Mutations in a minibinder designed against L-fuculose-phosphate aldolase

The target is L-fuculose-phosphate aldolase from Streptosporangiales.

Target sequence: MSQTPRSPAPLPLGDSDVAAARDALLGAVTDLFASDVMSKSGHGNASVRVPGTPDRLLLTSRGLLRGIGPEEFAVVTLDGDLVAGWLAPENEEIVRMHTEVYRARPGTGSVVHTHSPFVTAYAVAGRELPARYESLLRAGQTEDVPVAPYGPRGSGRAVTQIVDTFTANPRSGAVLLANHGLLATGTDAAGAARLVVALEETAQVTLGATALGGALPLELEGGGR

Starting binder sequence: SSSSEEEEEQALENLKELEKIEEEIEKAIEAGEMSEEEIEAFLEILNQIAAAAGSGNAEVVAMIQKLVSMLYDQKAKRAASQ

All structures and outcomes described here are computational predictions, judged at the binding interface, and none is a measurement.

The first mutant carries p.Tyr72Trp, in helix 3 of the binder. In the starting design, Tyr72 rests against target Arg49 and Gly109 and hydrogen bonds to the backbone of target Gly107, Gly109 and Thr187. The p.Tyr72Trp variant is predicted to bind the target worse. It has no reliable modelled pose, so its contacts are unknown. Tryptophan is still aromatic, but its double ring may be too bulky for a spot so close to the target backbone. The starting design remains the current lead.

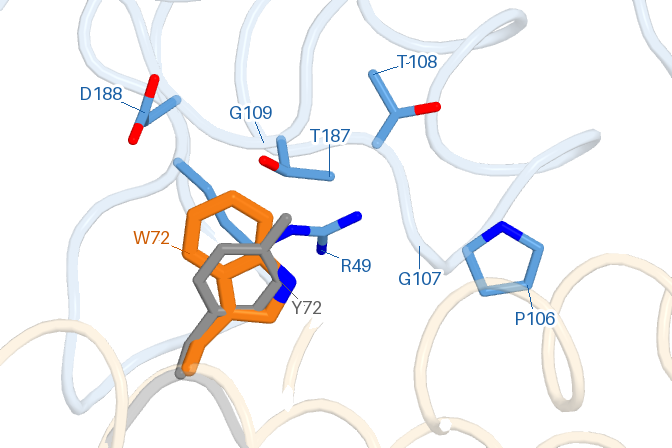
Close-up of p.Tyr72Trp laid onto the starting pose, with the old side chain in gray, the new one in orange and target residues, including Arg49, Gly107, Gly109 and Thr187, in blue. The close-ups each come from a single predicted structure, whose polar contacts are dashed; the text counts only contacts that most of the models share.

In helix 2, p.Glu36Phe replaces a binder glutamate that lies near another negative charge, target Asp188. The predicted result of p.Glu36Phe is weaker binding. The mutant cannot be placed on the target with confidence. Removing a repulsion would ordinarily be expected to help, so the known contacts do not explain the loss. Glu36 stays.

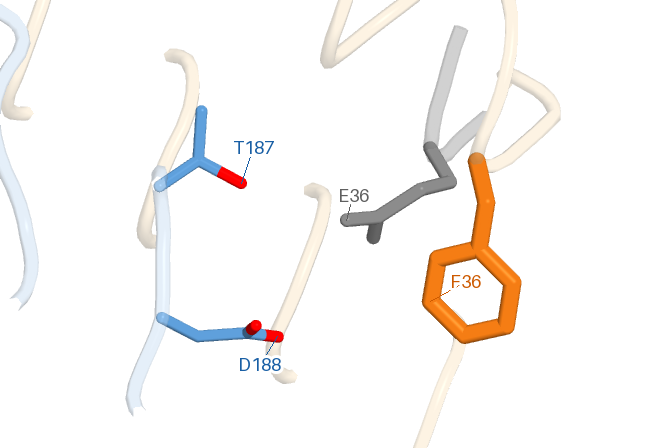
Close-up of p.Glu36Phe with target Thr187 and Asp188.

The mutation p.Tyr72Asp puts a short acidic side chain in place of the binder ring that touches target Arg49 and Gly109 and bonds to the nearby backbone. The predicted binding outlook for p.Tyr72Asp is negative. No dependable pose emerges. Aspartate could in principle pair with an arginine, but it probably leaves the ring's space unfilled and brings a charge close to backbone carbonyls. The mutation is dropped.

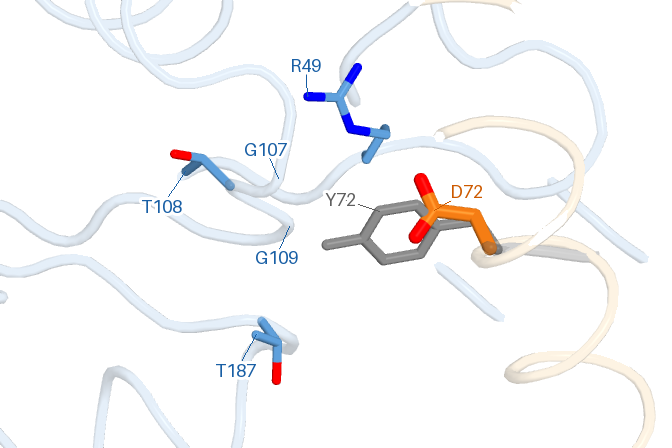
Close-up of p.Tyr72Asp laid onto the starting pose, with target Arg49, Gly107, Gly109 and Thr187.

In helix 2, p.Asn47Met changes a binder asparagine that leans on target Arg105 and hydrogen bonds to the backbone of target Gly107. With p.Asn47Met, the binder is expected to grip the target less well. Its position on the target becomes uncertain. Methionine is longer and has no side-chain amide, so the loss of the backbone hydrogen bond is a plausible cause. Asn47 is retained.

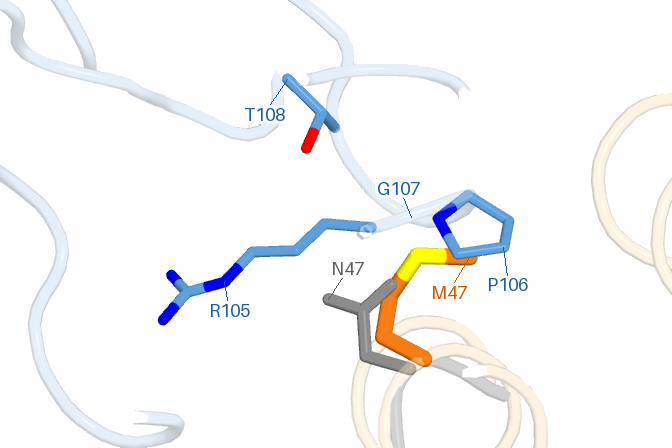
Close-up of p.Asn47Met laid onto the starting pose, with target Arg105 through Thr108.

The mutation p.Ser69Asp adds a negative charge to binder helix 3, where Ser69 touches target Pro54. The p.Ser69Asp variant is predicted to bind about as well as the current lead. Asp69 touches the same proline and picks up no charged partner, which suggests that either small polar residue serves for this contact. The current lead keeps its serine.

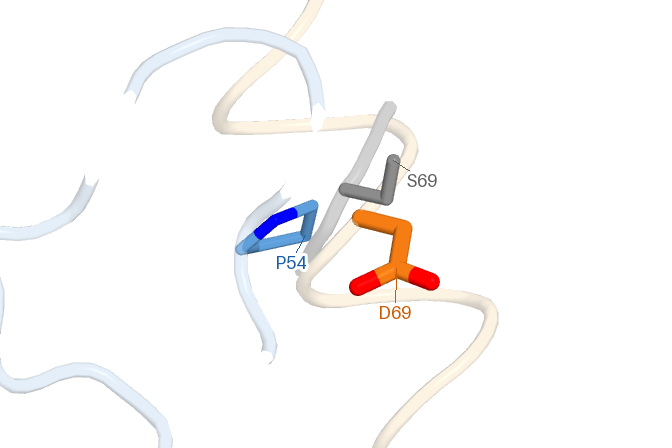
Close-up of p.Ser69Asp with target Pro54.

Further along helix 3, p.Lys75Arg exchanges one positive residue for another. Binder Lys75 lies against target Thr187 and Asp188 and forms a salt bridge with the aspartate. What p.Lys75Arg produces in the prediction is weaker binding. There is no trustworthy pose from which to read new contacts. Since the charge is preserved, the likely problem is shape: the broad, flat end of arginine may not fit where the compact amino group of lysine does. Lys75 stays.

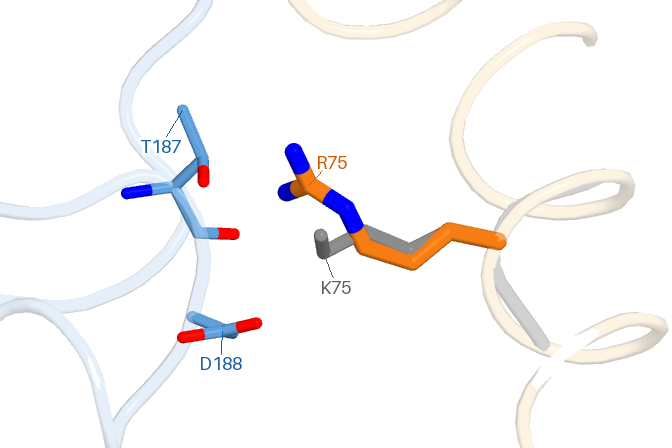
Close-up of p.Lys75Arg laid onto the starting pose, with target Thr187 and Asp188.

The mutation p.Gln48Ile places a branched hydrophobic residue in binder helix 2, where Gln48 has no consistent contact with the target. The computed binding outlook for p.Gln48Ile is positive. Ile48 settles against target Arg171. Arginine has a hydrocarbon stretch beneath its charged tip, and isoleucine probably helps by covering some of that surface and widening the interface. This mutant becomes the current lead, and p.Gln48Ile is carried forward.

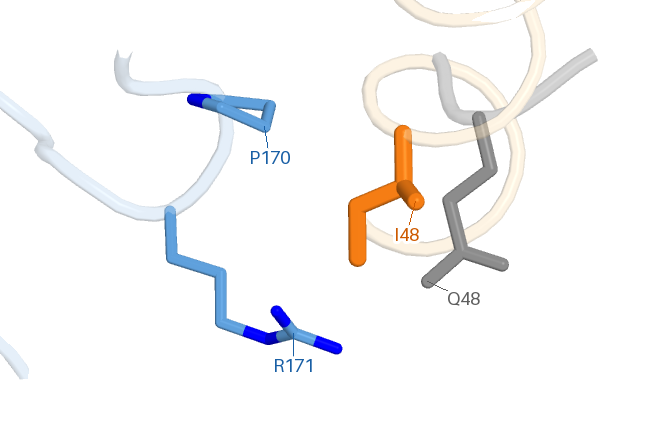
Close-up of p.Gln48Ile with target Pro170 and Arg171.

On that background, p.Tyr72Phe removes the hydroxyl from binder Tyr72. In the current lead, this tyrosine touches target Gly107 and Gly109 and hydrogen bonds to their backbone and to that of target Thr187. With p.Tyr72Phe, the binder is predicted to grip the target better. Phe72 gives up the hydrogen bonds and lies against target Arg49, Gly107, Thr108 and Gly109. The hydroxyl's bonds may not repay the cost of taking it out of water, or the ring may seat better without it. Taken with the tryptophan and aspartate mutants, this suggests that the site mainly favors a single aromatic ring. The current lead is now p.Gln48Ile + p.Tyr72Phe.

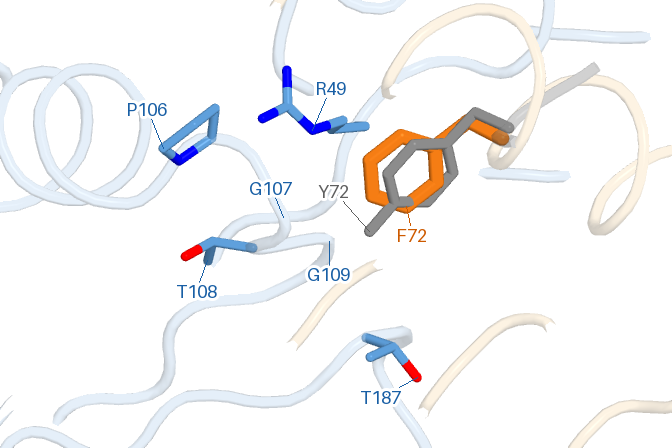
Close-up of p.Tyr72Phe with target Arg49, Pro106 through Gly109, and Thr187.

The mutation p.Lys75Met keeps a long, flexible side chain and removes its charge. In the current lead, binder Lys75 touches target Thr187 and Asp188, with a hydrogen bond to the first and a salt bridge to the second. The p.Lys75Met variant is predicted to bind the target far worse. Met75 only grazes Thr187, and binder Ile48 also loses its contact with target Arg171. The lysine's polar interactions therefore seem to help hold the whole binder in position, which a nonpolar chain of similar length cannot do. The mutation is not kept.

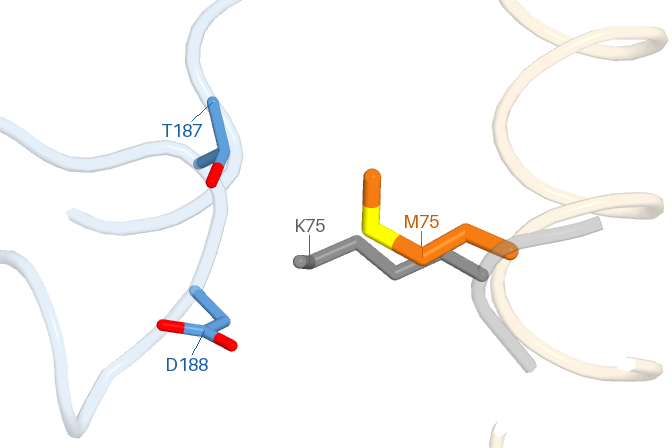
Close-up of p.Lys75Met with target Thr187 and Asp188.

In helix 2, p.Ala50Leu enlarges a binder alanine that sits against target Pro106. The expected effect of p.Ala50Leu is weaker binding. Leu50 still touches Pro106 and also reaches target Ala104, so the contacts alone do not account for the result. One possibility is that the larger side chain crowds a place where a methyl group already fits. Ala50 stays.

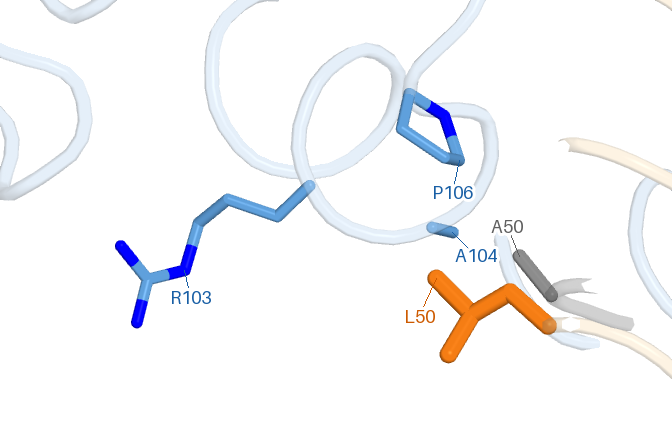
Close-up of p.Ala50Leu with target Arg103, Ala104 and Pro106.

The mutation p.Asn47Thr substitutes another small polar residue for binder Asn47, which still contacts target Arg105 and bonds to the backbone of target Gly107. The predicted binding outlook for p.Asn47Thr is strongly negative. The modelled complex is too uncertain to assign contacts. Threonine can form hydrogen bonds, but it is shorter and branches next to the main chain, so its hydroxyl may not reach the asparagine's partner. It is set aside.

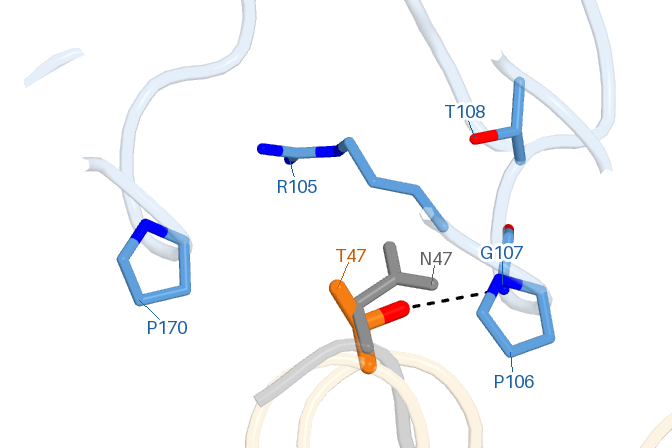
Close-up of p.Asn47Thr with target Arg105 through Thr108 and Pro170.

At the same binder position, p.Asn47Glu puts a negative charge where asparagine meets target Arg105 and the Gly107 backbone. With p.Asn47Glu, the binder's predicted grip on the target is far worse. No convincing pose is found, so there is no evidence of a salt bridge to the arginine. Glutamate is longer than asparagine, and its charged side chain cannot donate a hydrogen bond. The methionine, threonine and glutamate results together suggest that both the reach and the amide of asparagine matter. The current lead is unchanged.

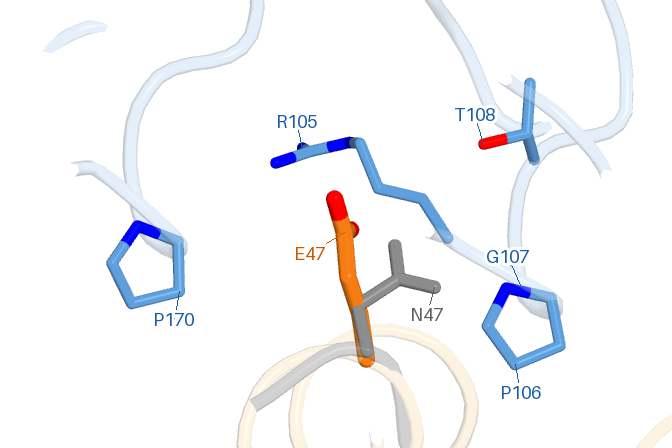
Close-up of p.Asn47Glu laid onto the current lead's pose, with target Arg105 through Thr108 and Pro170.

The mutation p.Glu44Leu lies in binder helix 2, one turn from Ile48, where Glu44 makes no lasting contact with the target. The p.Glu44Leu variant is predicted to bind the target better. Leu44 only brushes target Pro170 and Arg171, which is too little to explain the gain with any certainty. Leucine may give the neighboring Ile48 contact a more hydrophobic setting, or it may steady the helix. The mutation joins p.Gln48Ile + p.Tyr72Phe in the current lead.

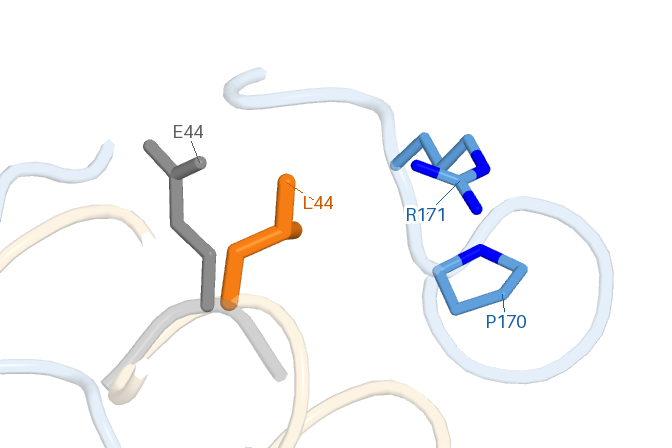
Close-up of p.Glu44Leu with target Pro170 and Arg171.

The mutation p.Lys75Ala shortens the binder lysine that rests on target Thr187 and Asp188, hydrogen bonding to one and pairing with the charge of the other. What p.Lys75Ala produces is much weaker predicted binding. Ala75 has no stable contact with the target. Elsewhere, binder Glu40 loses its hydrogen bond to target Thr187, and binder Ala51 loses its contact with target Pro170. As with methionine, the effects spread to helix 2, supporting the idea that Lys75 anchors the pose. The lysine is retained.

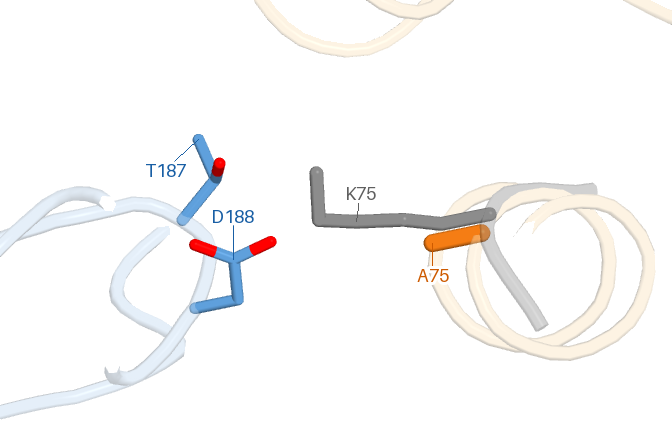
Close-up of p.Lys75Ala with target Thr187 and Asp188.

In helix 3, p.Asp73Ala removes the charge from a binder residue that neighbors Phe72 but does not consistently touch the target. The computed binding outlook for p.Asp73Ala is about neutral. Ala73 does not engage the target either, which is probably why the exchange matters little. The current lead keeps Asp73.

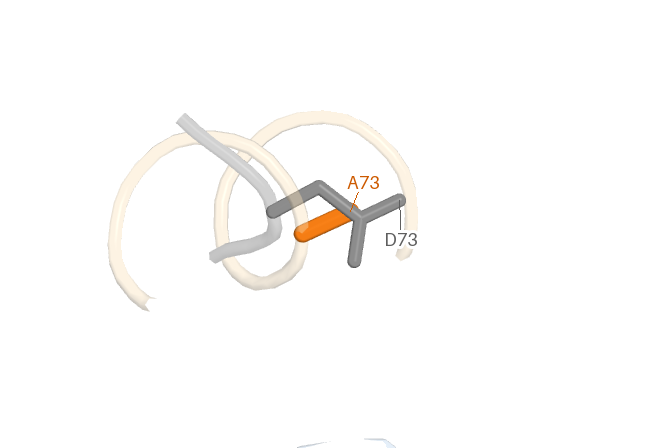
Close-up of p.Asp73Ala, with no target residue near enough to be drawn.

The best design overall is p.Glu44Leu + p.Gln48Ile + p.Tyr72Phe. It is predicted to bind far better than the starting design, and its interface is modelled with confidence.

Final binder sequence: SSSSEEEEEQALENLKELEKIEEEIEKAIEAGEMSEEEIEAFLLILNIIAAAAGSGNAEVVAMIQKLVSMLFDQKAKRAASQ

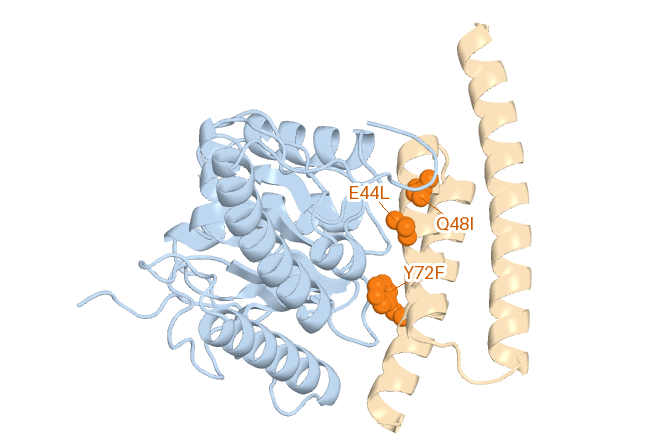
The whole final complex, with the target in pale blue, the binder in pale orange and the side chains of p.Glu44Leu + p.Gln48Ile + p.Tyr72Phe as orange spheres.

Against this target, the predictions favor a binder whose helices 2 and 3 fit closely to a surface made mostly of loops, with binder positions 47, 72 and 75 carrying much of the interface. Position 47 favors asparagine, which bonds to the backbone of target Gly107. Position 72 favors phenylalanine, lying against target Arg49, Gly107 and Gly109, with tyrosine the runner-up among those tried. Position 75 favors lysine, which hydrogen bonds to target Thr187 and forms a salt bridge with target Asp188.

Around these, the predictions favor hydrophobic side chains at binder positions 44 and 48, near target Pro170 and Arg171, and a small one at position 50, against target Pro106. The final model also has binder Ile64 and Val68 on target Pro106, binder Leu43 on target Gly107 and Thr187, binder Glu40 on target Thr187, and binder Ala51 on target Thr167 and Pro170, although no mutant tests those positions. Binder positions 69 and 73 each tolerate the one substitution tried.

The binder changes to avoid, going by the predictions, are replacing Asn47 or Lys75, even with chemically similar residues, and putting tryptophan or aspartate at position 72, leucine at position 50 or phenylalanine at position 36.